Q: The target is an R3H domain-containing protein from Halorubrum.

Its sequence: MTEEDAGPDRIRSLAVHREDVANALEATLRSEREVVLRATPPFSGRMRARLHALNADATGAGGSGTSDAAEGSEPLHVDPRALVEEVPPYPEVDDTAAEYPDADLETRRKKHEEAVEAWRETVRASVVSTIEIDVDGESRAVDVTALG

The starting minibinder: SRRRRRQLRELARRLREILPEDEVNFIIRLLRGLEDWDNLYEFIMELLKGRVEPYREEIRRIVEEVMRQ

Modelled complex:
Amino acid sequence: MTEEDAGPDRIRSLAVHREDVANALEATLRSEREVVLRATPPFSGRMRARLHALNADATGAGGSGTSDAAEGSEPLHVDPRALVEEVPPYPEVDDTAAEYPDADLETRRKKHEEAVEAWRETVRASVVSTIEIDVDGESRAVDVTALG
Amino acid sequence: SRRRRRQLRELARRLREILPEDEVNFIIRLLRGLEDWDNLYEFIMELLKGRVEPYREEIRRIVEEVMRQ
């Protein structure tokens, strides 16, 4: 089991910044680009996951194509949707426009920005305390520490 | 890093001249947290979903100039 203790089965907890979770989730929901939280080997019991943008060709199969030629294990990518208890609907521009039909463009833009900020606050407050990761085809639970 | 923080400030200043403030803030928040800025121009265009097509060449020039700093 212990591929010499360097593999992802060593991970017991993952630290993420609340702001990174909100940023990754927003980018993933509003754009064509997947943004995730990444922990890079060597793995240990306490890991920090940081904001990482996936390449359009990458399917999250590891070996991200960045400078990940590290110690034998591939990076861990965590989908920001898995880090939030219940992902609130992202505020769409059309929904905001429908809510303020008599407002000019500048006012509608400001109202949408306020809705996005409220959405981001909800996401930051809703980071889970546990996630499951795949290790060699098996799910295992890992604690989440939300920073910030 | 100090270089990256300087590049972010300049990028924000330049982009605000042609893009809405909220879009620039979104871009800058992401870049501040990212470990790498590979293919930054393409990344910015993907984040914006082509909504800035009239400005695509100016965005490319801004990115190139900032990354040389």

A: Every structure and binding effect discussed here is computed, not measured.

Q: The first trial is G33R. The binder's G33, in helix 2, only grazes the target's D20 and L51. Would you expect this mutation to loosen the binder's hold?

A: No, it is predicted to tighten it, and this becomes the current lead. The arginine lies against the target's H17 and forms a salt bridge with D20. That pairing probably outweighs having the target's positive R48 nearby.

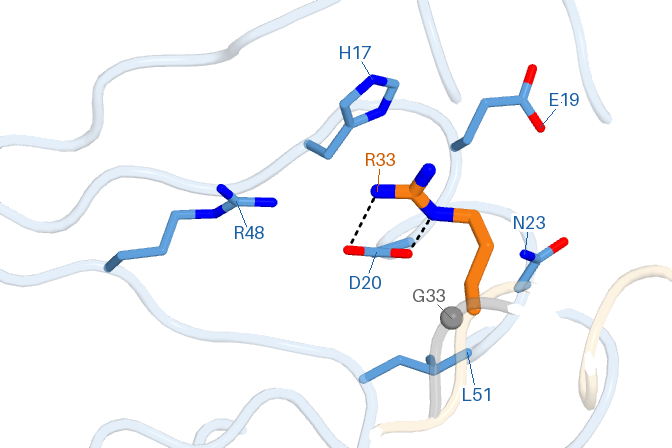
G33R near the target's H17, D20 and R48, with the old side chain gray, the new one orange and target residues blue. Here and below, any dashes link polar atoms that lie close in one sampled model; some don't hold up in repeat predictions, and the text doesn't count them.

Q: The binder's D38 sits in a loop without lasting target contact. Is D38E stronger, weaker or no change?

A: No change is predicted, so the current lead stays. The longer glutamate finds no steady partner either.

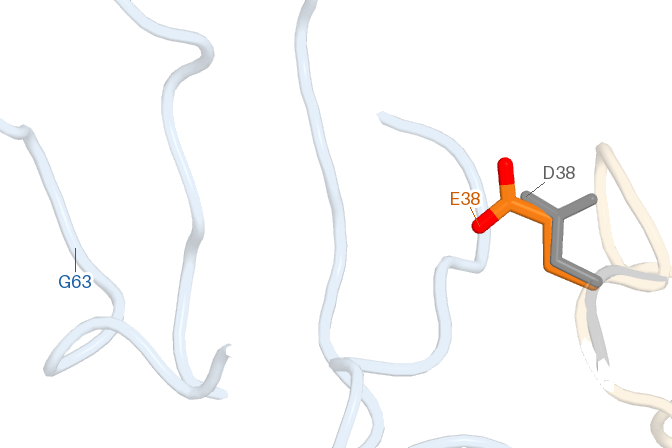
D38E, with the target's G63.

Q: The binder's E46, in helix 3, rests against the target's R33 in a salt bridge. If built, would E46D beat the current lead?

A: Probably not; they are modelled as even. Aspartate keeps the bridge and adds a backbone hydrogen bond with the target's E32, so a shorter acid seems to serve equally well.

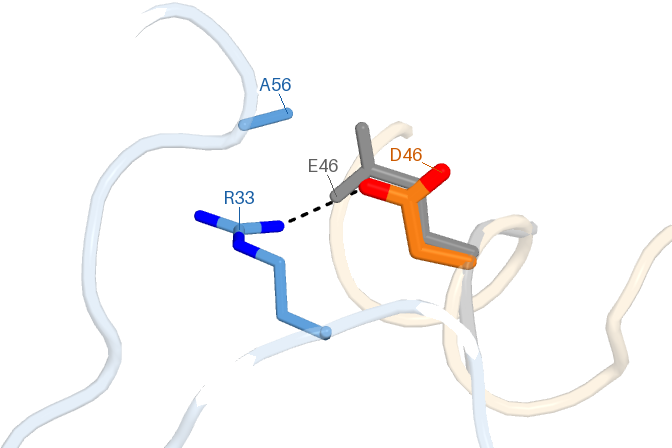
E46D, with the target's R33 and A56.

Q: Next come R33K, L34Y, E46D and L47F together. The binder's R33 and E46 hold their salt bridges, its loop residue L34 lies against the target's L51 and H52, and its L47 brushes A27 and S31. Which way does affinity move?

A: Sharply downward, in the prediction. Lysine loses the bridge to the target's D20, and tyrosine leaves L51 and H52. Those losses may outweigh the phenylalanine's broader contact, though no mutation is isolated here.

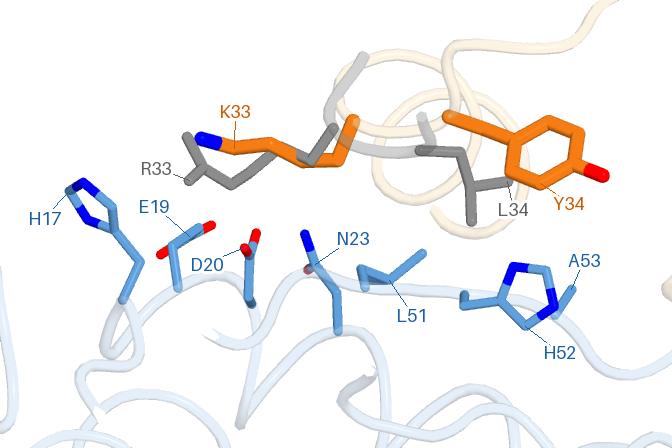
R33K and L34Y, with the target's D20, L51, H52 and A53.

Q: Now D22R, L34Y, N39V and E46Q. The binder's D22 pairs with the target's R109, L34 and E46 sit as before, and N39 has no regular partner. Briefly, what is the expected effect?

A: Binding is expected to diminish greatly. No reliable placement emerges, so the new contacts are unknown. Removing acids that face target arginines, and making one positive, is a plausible cause.

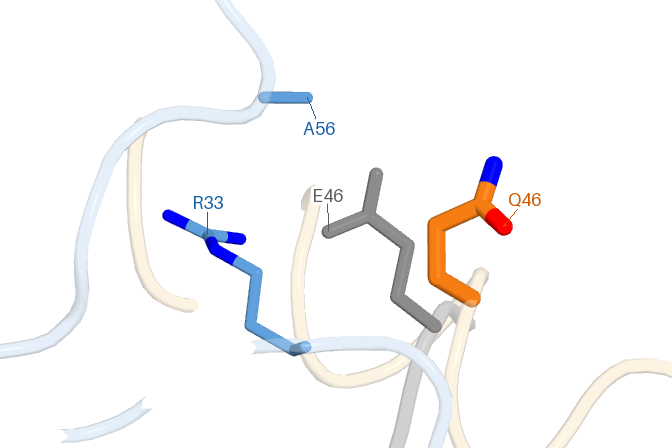
E46Q near the target's R33 and A56, with the variant laid onto the earlier design's pose.

Q: Would R33H alone, replacing the binder arginine that meets the target's H17 and D20, loosen the hold?

A: Yes, the predicted hold is far looser. Histidine only skims the target's D20, N23 and L51. Being shorter and mostly uncharged, it probably cannot stand in for arginine in the salt bridge.

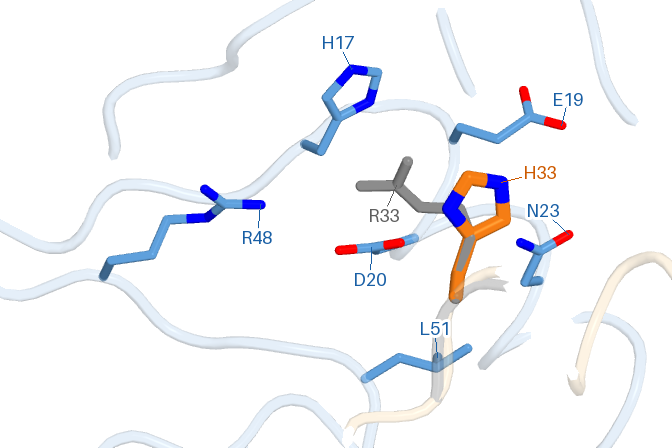
R33H, with the target's H17, D20, N23 and L51.

Q: Take D22G, R33L, L34I and F43Y. The binder's D22 and R33 bridge to the target's R109 and D20, its L34 meets L51 and H52, and its F43 lies against the target's R33 and A53. Stronger, weaker or unchanged?

A: Much weaker, as modelled, and the binder shifts position. The new leucine takes over the target's L51 and H52, isoleucine scarcely reaches A53, and tyrosine hydrogen-bonds to the target's R33. Both bridges vanish, which likely contributes.

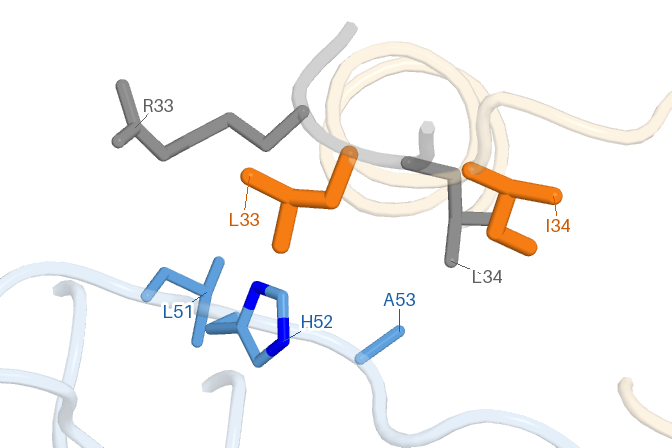
R33L and L34I near the target's L51, H52 and A53, with the old binder laid onto the new pose.

Q: Another trial combines D22E, F26M, R33Q and L34R. The binder's F26, in helix 2, nestles against the target's E26, A27 and R30; the others touch R109, D20 and L51 as before. Would this outdo the current lead?

A: Probably not; it is predicted to fall far short. Its position on the target is too uncertain to read contacts from. Disturbing several contact points at once may be too much.

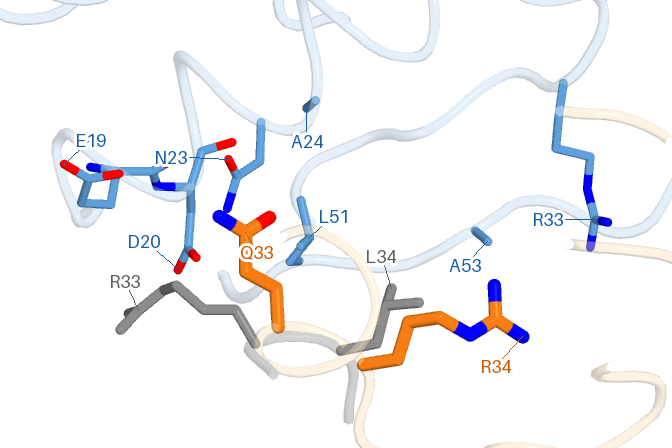
R33Q and L34R near the target's D20 and L51, with the variant laid onto the earlier design's pose.

Q: What about D22A, F26E, F43Y and E46K? The binder's D22 pairs with the target's R109, F26 lies along R30, and F43 and E46 both meet the target's R33. Where does affinity go?

A: Predicted affinity drops steeply. The new glutamate bridges to the target's R30, but the binder's E23 loses its own bridge there. Tyrosine stays against the target's R33, while alanine and lysine give up their salt bridges. The net loss of charge pairing may be responsible.

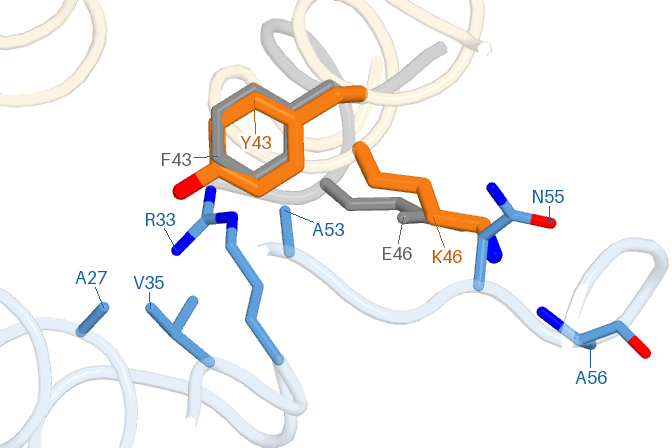
F43Y and E46K, with the target's R33, V35, A53 and N55.

Q: D38S returns to the binder loop position with no steady partner. What effect is expected?

A: Essentially none is expected. Serine also stays clear of the target, suggesting that this position matters little to the interface.

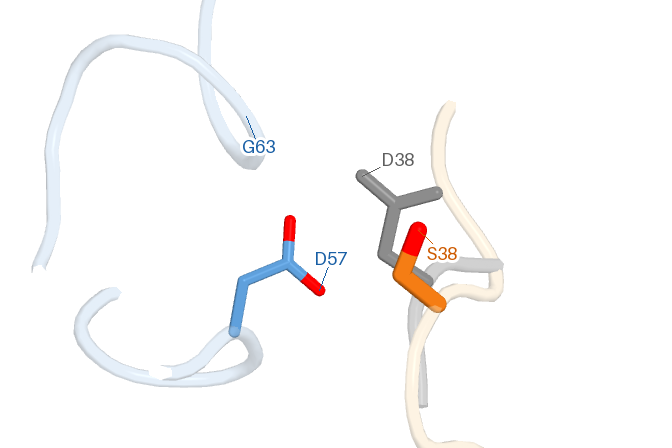
D38S, with the target's D57 and G63.

Q: Consider P20W, R33Q, L34W and F43H. The binder's loop residue P20 touches the target's R109, while the rest contact the target's D20, L51 and R33, respectively. Does the hold loosen?

A: Yes, greatly, by prediction. Tryptophan at 20 reaches the target's L105 as well as R109, and histidine hydrogen-bonds to the target's R33. But glutamine offers D20 only a hydrogen bond, and tryptophan at 34 abandons L51 and H52. The new contacts apparently cannot replace the old.

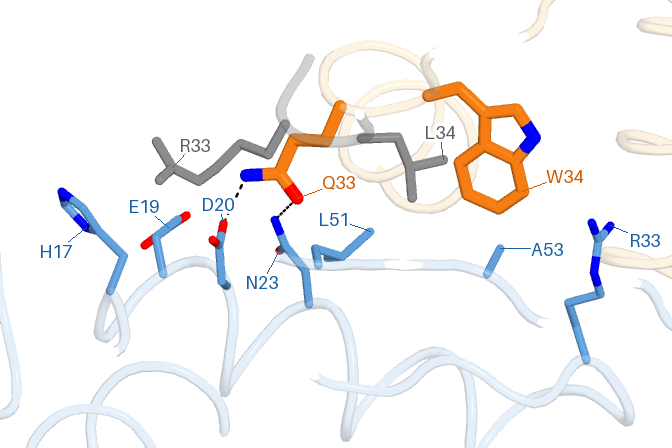
R33Q and L34W, with the target's D20, R33, L51 and A53.

Q: The binder's L30, in helix 2, rests on the target's N23 and A27. Does L30S count as stronger, weaker or no change?

A: No appreciable change is computed. Serine makes only faint contact with the target's A27 and L51, so the leucine's bulk appears dispensable.

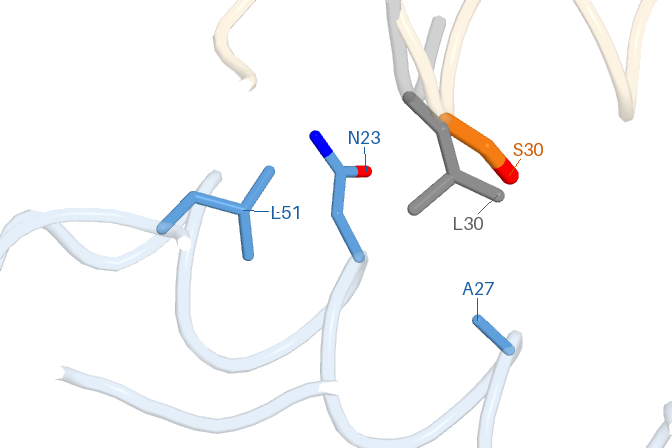
L30S, with the target's N23, A27 and L51.

Q: Would L30I, at that same spot by the target's N23 and A27, beat the current lead?

A: Probably not; the prediction is a tie. Isoleucine keeps the contact with N23 but not A27, again suggesting a tolerant position.

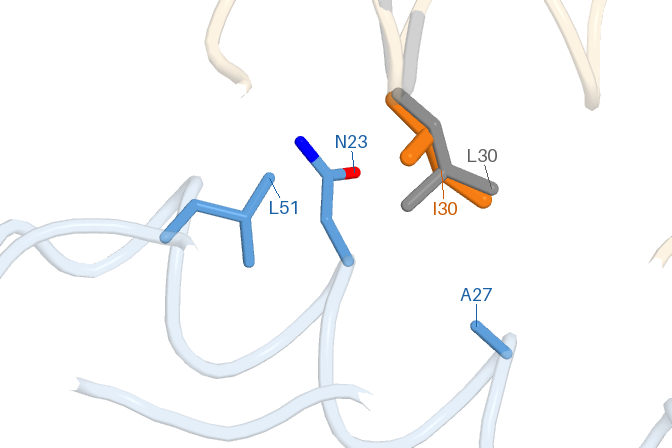
L30I, with the target's N23, A27 and L51.

Q: Next are E23S, R29W, D36H and E46L. The binder's E23 and E46 pair with the target's R30 and R33, and its D36 grazes R38 and H52. Its R29 bridges to the target's E26, makes a backbone hydrogen bond to N23 and lies against R120. Which direction does affinity take?

A: Far downward in the model, with no trustworthy binding arrangement. Each mutation removes a charge, so lost salt bridges are a reasonable but unconfirmed explanation.

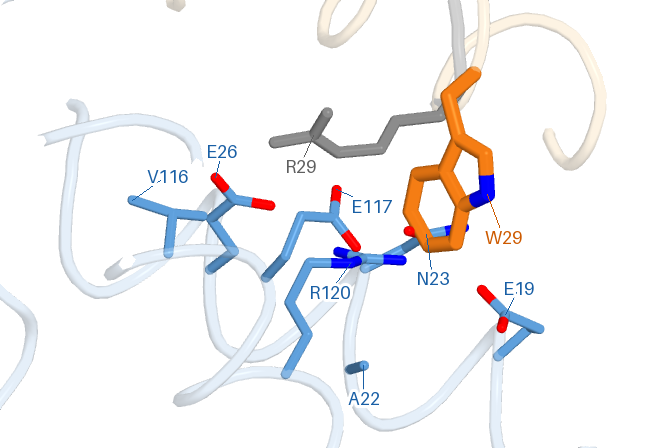
R29W near the target's N23, E26 and R120, with the variant laid onto the earlier design's pose.

Q: F43D replaces the binder's helix 3 ring lying against the target's R33 and A53. In short, what should happen?

A: Binding is expected to stay about level. Aspartate forms a salt bridge with the target's R33, perhaps compensating for the lost ring. An arginine can accept either kind of partner.

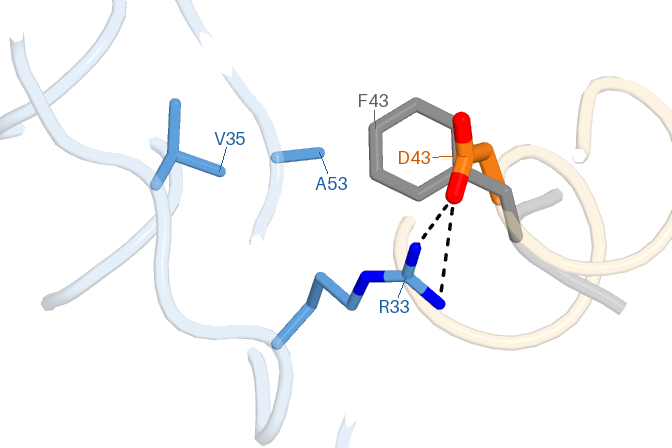
F43D, with the target's R33, V35 and A53.

Q: Now L15F, E23D, L30I and E46G. The binder's L15, in helix 1, has no steady target contact, L30 meets the target's N23 and A27, and E23 and E46 bridge to the target's R30 and R33. Would you expect a looser hold?

A: No, a tighter one is predicted, and all four mutations join G33R in the current lead. Aspartate keeps the bridge to the target's R30, isoleucine touches N23, and phenylalanine stays off the interface. Glycine gives up its bridge but makes a backbone hydrogen bond with the target's E32. The contacts do not clearly explain the gain, and L30I was neutral alone.

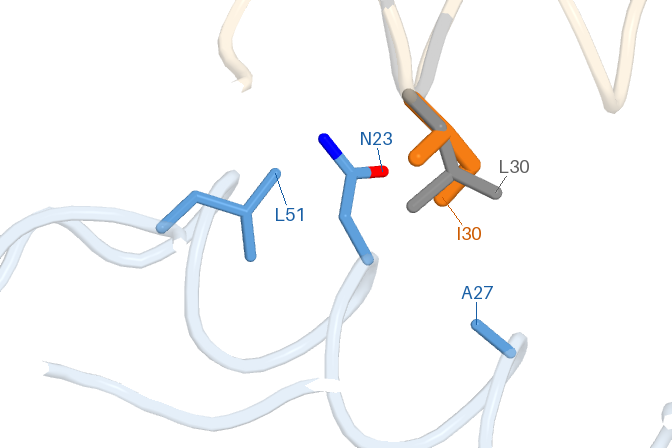
L30I, with the target's N23, A27 and L51.

Q: Then come D23E, R29Y, E35A and G46V. The binder's D23 and R29 pair with the target's R30 and E26, and G46 bonds to E32's backbone. Its loop residue E35 bridges to the target's R38, touches R50 and bonds to L51's backbone. Stronger, weaker or the same?

A: Much weaker, by prediction, and the complex is too uncertain to interpret. Losing the charges at binder positions 29 and 35 could be the cause.

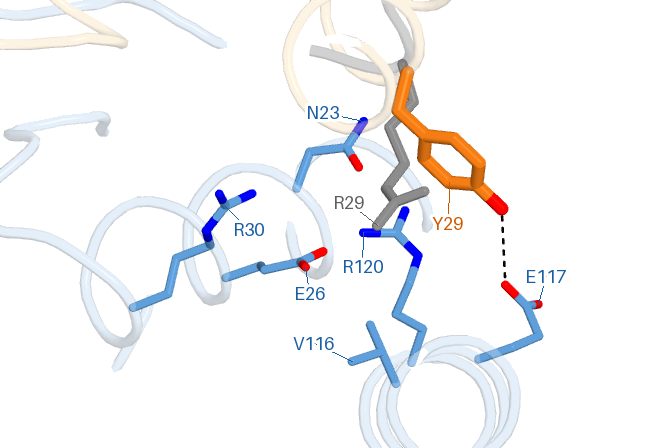
R29Y, with the target's N23, E26, R30 and R120.

Q: Consider F26Y, D36G, E42K and K49I. The binder's F26 covers the target's E26, A27 and R30, D36 now bridges to R38, and E42 brushes the target's R33. Its K49 touches S31 and E32 and hydrogen-bonds to R30's backbone. Would this variant beat the current lead?

A: Probably not; it is predicted to fall short. Tyrosine loses the target's A27, glycine loses R38, and isoleucine retains only E32. The new lysine's backbone hydrogen bond to the target's R33 apparently does not compensate.

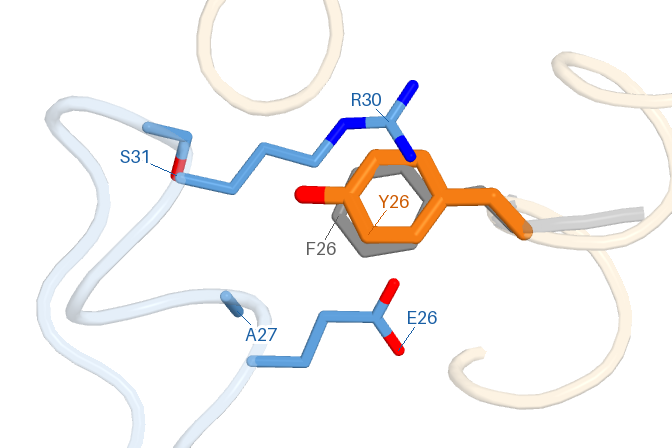
F26Y, with the target's E26, A27, R30 and S31.

Q: And F26M alone, replacing that ring against the target's E26, A27 and R30: which way does affinity move?

A: Downward, as computed. Methionine contacts only the target's R30. Phenylalanine's flat, nonpolar ring probably fits this patch better than a flexible chain.

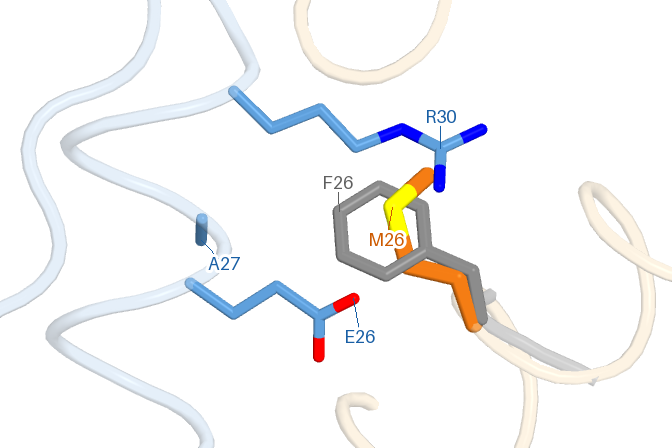
F26M, with the target's E26, A27 and R30.

Q: Which design comes out best overall?

A: The one carrying L15F, E23D, L30I, G33R and E46G. It is predicted to bind better than the start, with a confidently modelled interface.

Its sequence: SRRRRRQLRELARRFREILPEDDVNFIIRILRRLEDWDNLYEFIMGLLKGRVEPYREEIRRIVEEVMRQ

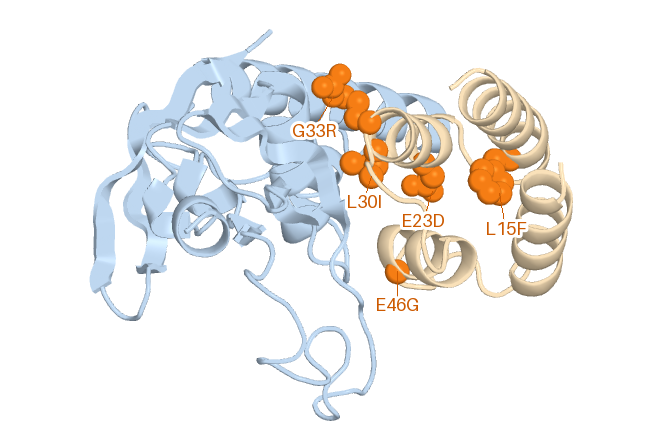
The whole final complex, with the target pale blue, the binder pale orange and side chains that differ from the start as orange spheres.

Q: What does this target want from a binder?

A: The predictions most clearly favor arginine at binder position 33, paired with the target's D20, and phenylalanine at 26, against the target's E26, A27 and R30. Single mutations support both.

With less certainty, because the evidence comes from combined mutations, they favor acids at binder positions 22, 23, 35 and 36, facing the target's R109, R30 and R38. The same goes for arginine at 29 beside the target's E26, leucine at 34 against L51 and H52, and lysine at 49 near R30's backbone.

Binder positions 30 and 38 look tolerant, 43 accepts phenylalanine or aspartate, and 46 accepts an acid or, in the best design's setting, glycine. The predictions argue against replacing the binder's R33, F26 or L34, or stripping away several salt bridges at once.